# Shaping a minibinder against a bacterial hydrogenase expression/formation protein

Target, a bacterial hydrogenase expression/formation protein or one domain of it: MTEKQIIIMGVGNILFTDEGVGVRVVETLNEQYDFPANVKIVDGGVLGMNLLGTISEADYLIVVDAVRNDQAPGTLYRLKDEDIPKRILAKNSLHQVDLLEALTFCQALDKHPETVIIGIEPEDIKTVGLDMTYTVMKKMPAMVELVMIELDGLGVAPSSRKTGVEAGVKDHAVSRRPGVPKI

Starting minibinder, 91 residues: GRKFTELLAGRVLQQLAYFLKEEGADVTEEEIEELQSDENKEKFKEDPEYREMLLEEGKEFAEAVLKIDPGNEQPKNMLAILELVEDYVSQ

Predicted complex (target, then binder):
Amino acid sequence: MTEKQIIIMGVGNILFTDEGVGVRVVETLNEQYDFPANVKIVDGGVLGMNLLGTISEADYLIVVDAVRNDQAPGTLYRLKDEDIPKRILAKNSLHQVDLLEALTFCQALDKHPETVIIGIEPEDIKTVGLDMTYTVMKKMPAMVELVMIELDGLGVAPSSRKTGVEAGVKDHAVSRRPGVPKI
Amino acid sequence: GRKFTELLAGRVLQQLAYFLKEEGADVTEEEIEELQSDENKEKFKEDPEYREMLLEEGKEFAEAVLKIDPGNEQPKNMLAILELVEDYVSQ
Repeated sequence: MTEKQIIIMGVGNILFTDEGVGVRVVETLNEQYDFPANVKIVDGGVLGMNLLGTISEADYLIVVDAVRNDQAPGTLYRLKDEDIPKRILAKNSLHQVDLLEALTFCQALDKHPETVIIGIEPEDIKTVGLDMTYTVMKKMPAMVELVMIELDGLGVAPSSRKTGVEAGVKDHAVSRRPGVPKI
Repeated sequence: GRKFTELLAGRVLQQLAYFLKEEGADVTEEEIEELQSDENKEKFKEDPEYREMLLEEGKEFAEAVLKIDPGNEQPKNMLAILELVEDYVSQ
């Protein structure tokens, strides 16, 4: 039985504050976990045409991105399949338009993966800077958790990388978190 | 000193290449492609003198564009990115 291929893709431009959140989340995942061979972590960047080859190889695609949907900054989203085109067409972002075009092309070839977008409403995507706003940065652990929940639903149990200090994670409020494996 | 990662170098050079092309700099398509090459990314990461020269040339062009078109956001963003790189390597 052929194992299903899962791609976790971070999208966005790290030079423009919160627009880089998708890339930052997948960097964090790649730093904190070891994944089975059927799971790939991909920096999708802002290149639409190069995404097609990668997307066409997946049975399941988890996209992490900043999503403008007229909610308060820091609002988290889970957009599945048919909801994705409706949201992208209503909110114009160049890298989101490129993703929609790639997915549409895959659908025409009968290679369309089951797709979910884990999104966050950004506070600032116009200022040049490598650091995300506090509003978005503080939601990073929740976004990682949402990706891990998707993987759990797909039957994937990544192994924690054993570190003494969790890198890049900050949390000012006590909340439910997925168990972060430790030594 | 922060590490100057391949990802950061790649994004900066990609942004500079896009800016030069869009604003009509006197460069060939071959020169634009060379700017984004793996070889040039490595040079940008590892050669402070080359990096400093490229940043200064980028600033000079961006300032020239802004002088002609003061409302243009593209050179403002490019200047901010080049300053970000300078600050990044100085930490």

The site consists mostly of target loops. Ile14, Leu15, Phe16, Val128 and Leu130 form a hydrophobic surface, with polar Asn13 and acidic Asp43 alongside, while a target helix contributes Val23, Arg24 and Glu27. The starting binder meets the site with Leu7, Leu8, Arg11 and Gln15 from helix 1, and Asn77, Ala80, Ile81, Leu84 and Tyr88 from helix 5.

All structures and effects on binding are computed predictions, not measurements. Each variant is made from and compared with the template, the best design up to that point.

## 1. Arg11Leu + Ala80Gly

Introduced into the binder, Arg11Leu + Ala80Gly severely compromises predicted affinity. In the template, Arg11 lies against target Ile14 and Leu15 and forms a salt bridge with target Asp43, while Ala80 touches target Val128. The variant cannot be placed reliably. Loss of the charge, loss of the methyl group or glycine's tendency to loosen helices could each contribute.

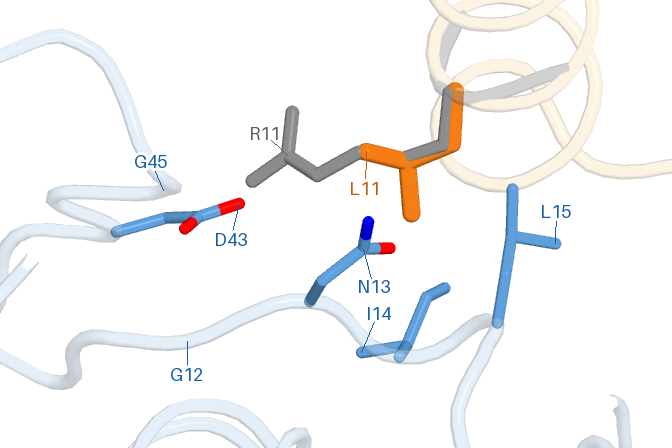
Arg11Leu laid onto the template's pose near target Ile14, Leu15 and Asp43, with the old side chain gray, the new one orange and target residues blue. The close-ups each come from a single predicted structure, whose polar contacts are dashed; only those that persist from model to model count as bonds in the text.

## 2. Leu8Glu

Summary for Leu8Glu: a predicted improvement. Glutamate keeps leucine's contact with target Leu130 and adds a salt bridge to target Arg24. The binder shifts, bringing its Leu7 against target Val23. A long acidic side chain seems suited to this border between hydrophobic and basic surfaces, and the variant becomes the template.

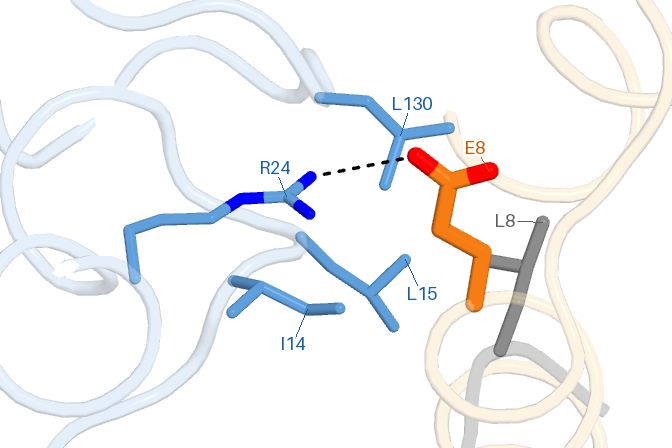
Leu8Glu with target Arg24 and Leu130.

## 3. Ile81Thr

When it comes to Ile81Thr, modelled binding gets much worse. Ile81 rests on target Leu15 and Val128, linking two loops of the site, whereas the variant finds no dependable orientation. Threonine keeps the branched shape but is smaller and polar, probably a poor match for these hydrocarbon partners.

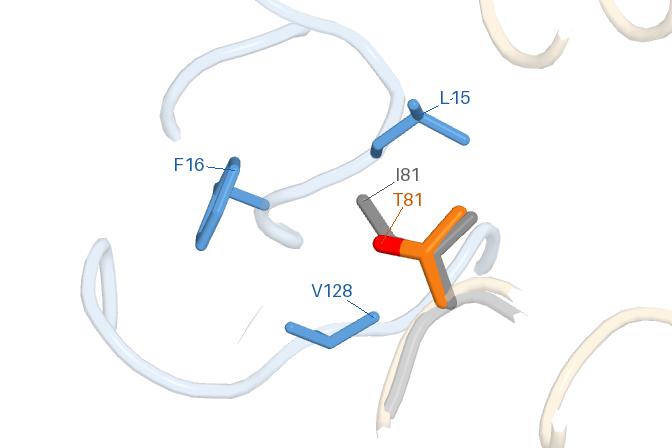
Ile81Thr with target Leu15, Phe16 and Val128.

## 4. Asn77His

Placed in helix 5, Asn77His lowers predicted affinity. Both side chains contact target Phe16. Elsewhere, binder Glu8 gains packing against target Arg24, but binder Gln15 loses its hydrogen bond to target Asn13. The bulkier ring may disturb the fit beyond its immediate neighbour.

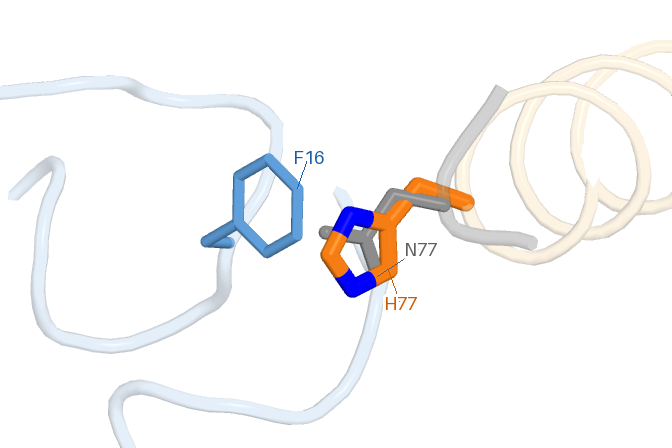
Asn77His beside target Phe16.

## 5. Leu84Ala

Summary for Leu84Ala: a large predicted setback. Leucine reaches target Gly129 and Leu130, while alanine meets target Val128 in a shifted pose. Binder Glu8 gains some packing, but binder Arg11, Gln15 and Asn77 lose interactions with target Leu15, Asn13 and Phe16, respectively. Leucine's bulk appears to help seat both helices.

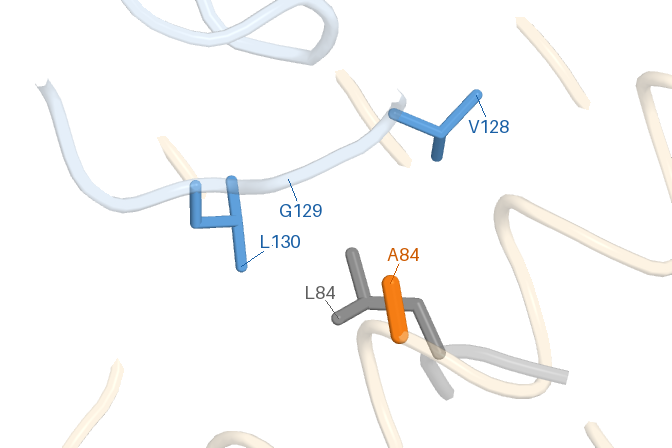
Leu84Ala with target Val128, Gly129 and Leu130.

## 6. Glu8Asp

With Glu8Asp, computed binding gets worse. Aspartate gives up the bridge to target Arg24 and the contact with target Leu130, and only grazes target Ile14. As the binder moves, its Arg2 pairs with target Glu27, but its Leu7 and Gln15 lose packing. The charge is unchanged, so the loss of one methylene's reach is the likely cause.

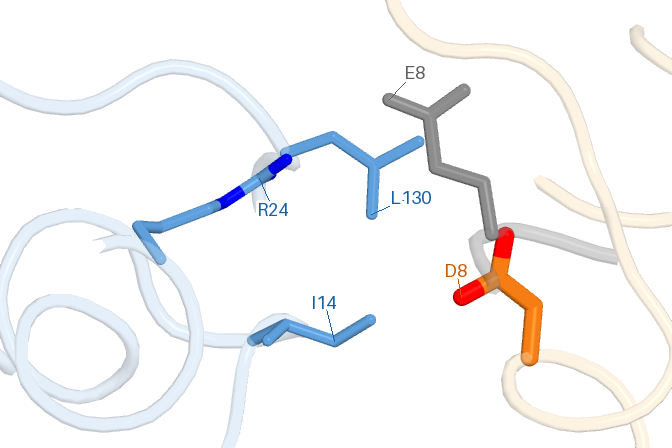
Glu8Asp with target Ile14, Arg24 and Leu130.

## 7. Gln15Met

Introduced into helix 1, Gln15Met leaves predicted affinity roughly conserved. Methionine retains the contact with target Leu15 but loses the hydrogen bond to target Asn13. That bond may be worth little, or a more hydrophobic contact may compensate. The template keeps glutamine.

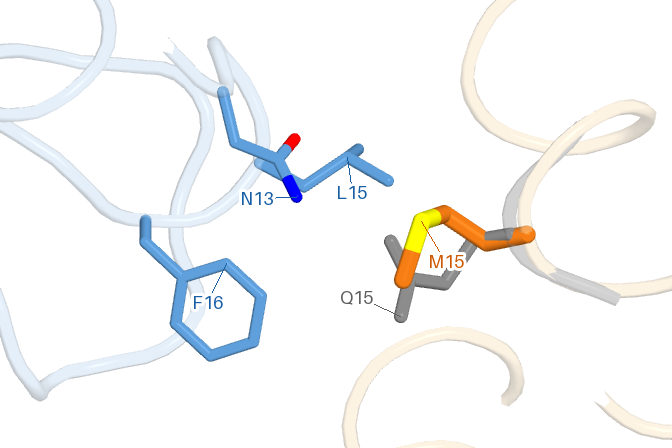
Gln15Met with target Asn13, Leu15 and Phe16.

## 8. Ala80Ile + Leu84Asp

Summary for Ala80Ile + Leu84Asp: a severe setback in modelled binding. The original residues cover target Val128, Gly129 and Leu130, and the variant yields no trustworthy complex. Burying aspartate against this surface should be costly, and isoleucine may crowd it, but the two effects cannot be separated.

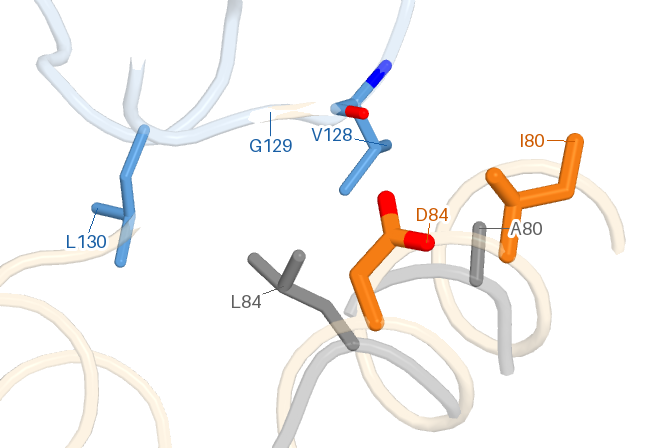
Ala80Ile + Leu84Asp laid onto the template's pose, with target Val128, Gly129 and Leu130.

## 9. Ile81Phe

As for Ile81Phe, predicted binding gets far worse. The isoleucine's fit against target Leu15 and Val128 gives way to an uncertain placement of the binder. Hydrophobicity alone appears insufficient here, perhaps because a broad, rigid ring does not fit the space.

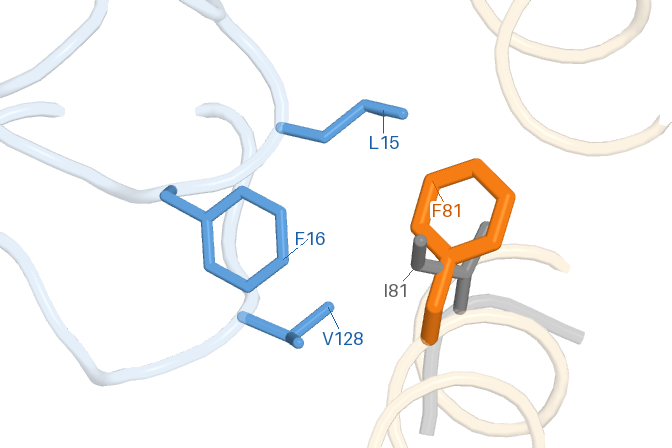
Ile81Phe laid onto the template's pose, with target Leu15, Phe16 and Val128.

## 10. Arg11Ser + Ile81Tyr

Introduced together, Arg11Ser + Ile81Tyr sharply reduces expected affinity. No reliable binding mode emerges. Serine cannot reproduce arginine's salt bridge to target Asp43, and tyrosine puts another ring where isoleucine meets target Leu15 and Val128. Either mutation could be responsible.

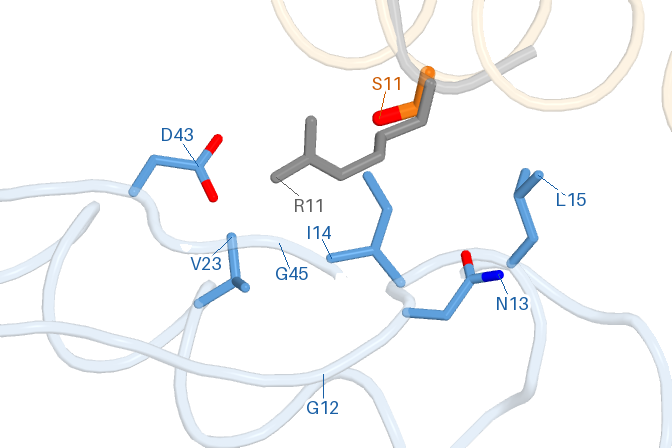
Arg11Ser laid onto the template's pose, with target Ile14, Leu15 and Asp43.

## 11. Arg2Ser + Ile81Tyr

Summary for Arg2Ser + Ile81Tyr: a major predicted setback. Arg2, in the binder's opening loop, pairs with target Asp131 but also approaches the like charge of target Arg24, so serine removes both an attraction and a repulsion. The variant's position is again unresolved. Given the result with phenylalanine, Tyr81 is the likelier cause, though it is not tested alone.

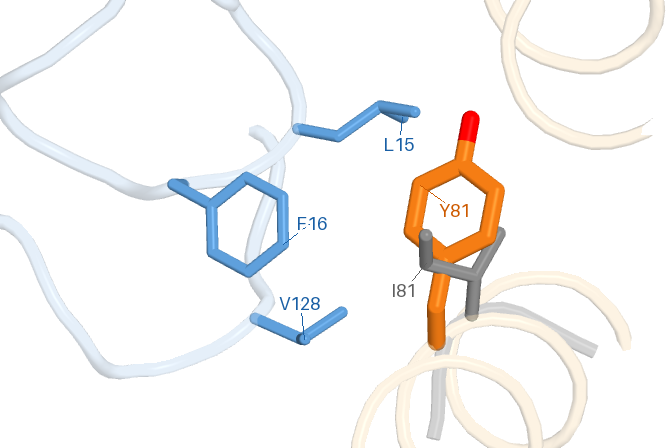
Ile81Tyr laid onto the template's pose, with target Leu15, Phe16 and Val128.

## 12. Arg2Ala + Arg11Asn

When it comes to Arg2Ala + Arg11Asn, modelled binding gets worse. Ala2 makes no lasting contact, while Asn11 still lies against target Ile14 and Leu15. The salt bridges to target Asp131 and Asp43 disappear, and in the shifted pose so does that between binder Glu8 and target Arg24. These losses plausibly explain the decline, without singling out either mutation.

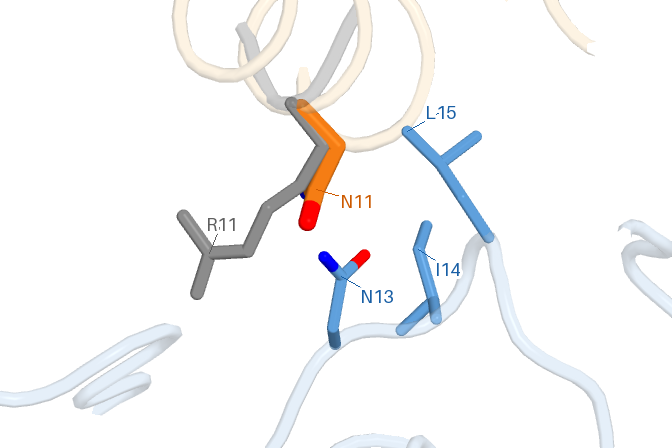
Arg11Asn with target Asn13, Ile14 and Leu15, the old binder laid onto the new pose.

## 13. Arg11Tyr + Gln15Asn

Introduced into the binder, Arg11Tyr + Gln15Asn improves predicted affinity. Tyr11 keeps the contacts with target Ile14 and Leu15 and extends its packing to target Asn13, Val23, Asp43, Gly45 and Val46. Hydrogen bonds to target Asp43 and the Gly45 backbone replace the salt bridge. Asn15 preserves glutamine's interactions with target Asn13 and Leu15.

The pose also shifts: binder Val12 meets target Leu15, binder Gln14 hydrogen-bonds to the backbone of target Val46, and binder Tyr18 reaches target Leu47. A ring tipped with a hydroxyl seems well matched to this partly polar surface, although neither mutation is isolated. Both enter the template.

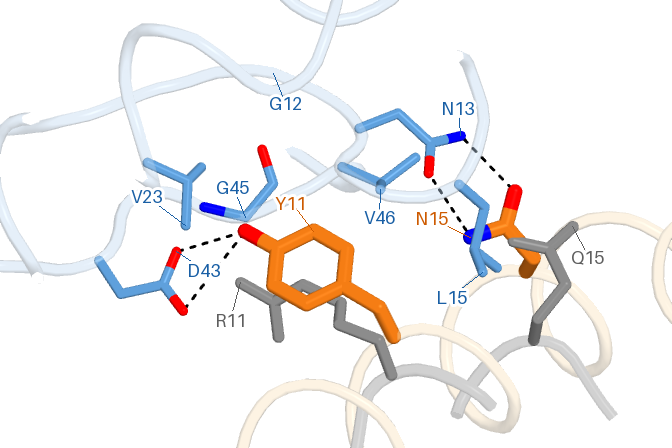
Arg11Tyr + Gln15Asn with target Asn13, Leu15, Val23, Asp43, Gly45 and Val46.

## 14. Gly1Met

Summary for Gly1Met: a large computed setback. Neither residue holds a stable contact with the target, yet the pose changes. Binder Phe4, Phe19 and Gln74 gain contacts along the target loop from Lys126 to Leu130, while binder Tyr11 leaves target Leu15 and Val46, and binder Val12 also leaves Leu15. The contacts do not explain why a terminal mutation causes this movement.

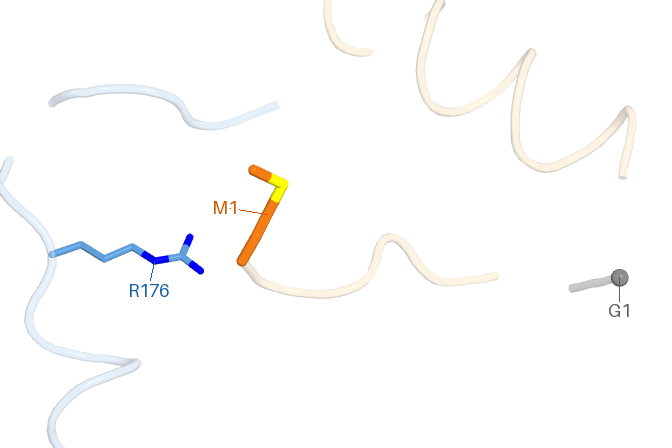
Gly1Met with target Arg176, the old binder laid onto the new pose.

## 15. Leu7Phe

With Leu7Phe, predicted binding gets much worse. Leucine sits against target Ile14 and Val23. Phenylalanine keeps Val23 but, in a displaced pose, exchanges Ile14 for target Glu27 and Asp43. The ring may be too large for leucine's place, ending up beside acidic groups that suit it poorly.

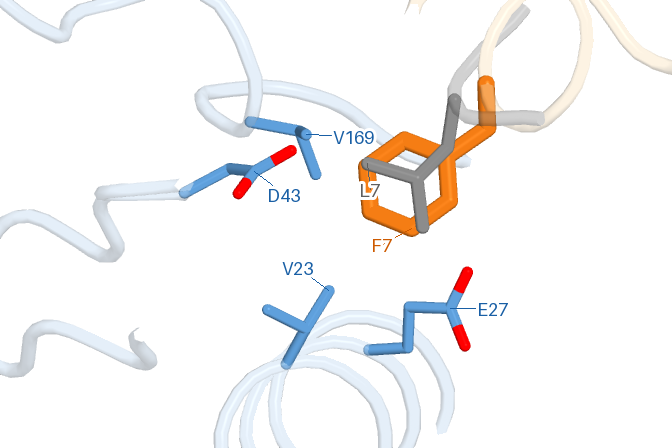
Leu7Phe with target Val23, Glu27 and Asp43, the old binder laid onto the new pose.

## 16. Leu7Ile + Gln36Tyr

Introduced as a pair, Leu7Ile + Gln36Tyr leaves expected affinity about the same. Ile7 contacts target Glu27 instead of Ile14 and Val23. On helix 2, where glutamine only brushes target Leu47, tyrosine lies against target Leu47 and Met49. Binder Phe4 also reaches target Leu130, and binder Tyr11 hydrogen-bonds to the backbone of target Gly12. Gains and losses may cancel, and neither mutation is retained.

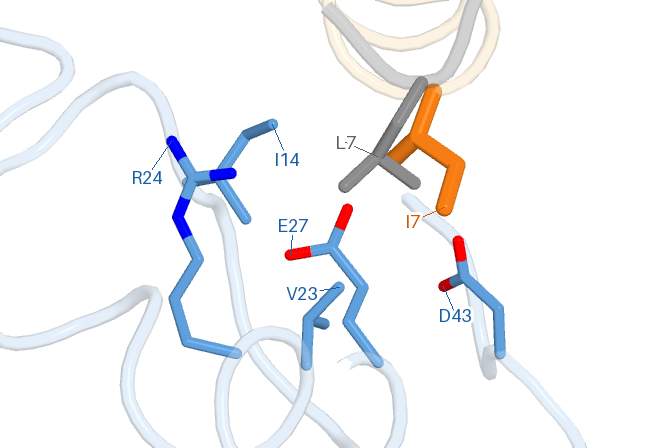
Leu7Ile with target Ile14, Val23 and Glu27.

## 17. Tyr11Lys + Pro48Glu

Summary for Tyr11Lys + Pro48Glu: a heavy predicted setback. Lysine touches target Ile14 and Leu15 and restores a salt bridge to target Asp43, but lacks tyrosine's wider packing and its bond to target Gly45. Binder Gln14 also loses its bond to target Val46. Position 48, on helix 4, has no persistent target contact in either form. Losing the ring is thus the likelier cause, though an effect of Glu48 on the fold is possible.

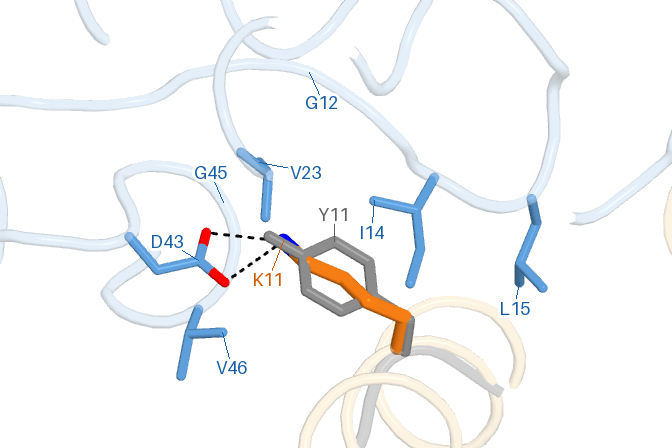
Tyr11Lys with target Ile14, Leu15, Asp43, Gly45 and Val46.

## What the target wants from a binder

The best design carries Leu8Glu + Arg11Tyr + Gln15Asn. Its interface is modelled with confidence, and its predicted binding is far better than that of the starting design.

Final sequence: GRKFTELEAGYVLQNLAYFLKEEGADVTEEEIEELQSDENKEKFKEDPEYREMLLEEGKEFAEAVLKIDPGNEQPKNMLAILELVEDYVSQ

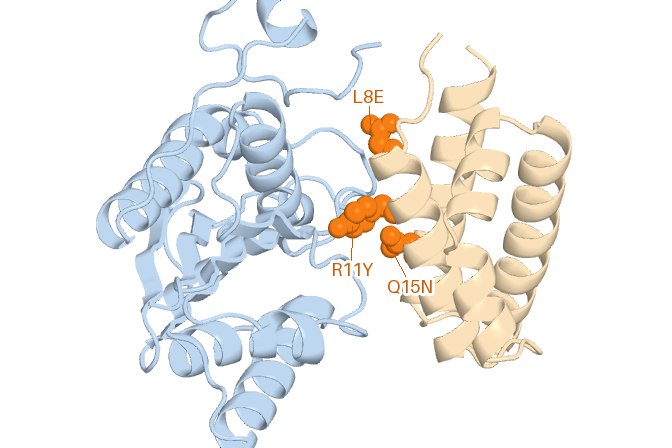
The final complex, with the target pale blue, the binder pale orange and side chains that differ from the start as orange spheres.

On binder helix 1, the predictions favor tyrosine at 11, combining broad packing with hydrogen bonds to target Asp43 and Gly45, and leucine at 7 against target Ile14 and Val23. Glutamate is preferred at 8, although the final model retains only its packing on target Leu130, without the Arg24 salt bridge. Position 15 is more tolerant, as glutamine, methionine and asparagine all maintain contact with target Leu15. Binder Val12, Gln14 and Tyr18 complete this face.

On helix 5, they favor the original residues: Ile81 and Leu84 as aliphatic anchors, supported by Asn77, Ala80 and Tyr88, together covering target Leu15, Phe16, Val128 and Leu130.

The predictions argue against a polar or aromatic residue at 81, shorter side chains at 8 or 84, phenylalanine at 7, histidine at 77 and methionine at 1. Overall, they favor side chains whose length and shape fit the site over those that merely supply the matching charge or hydrophobicity.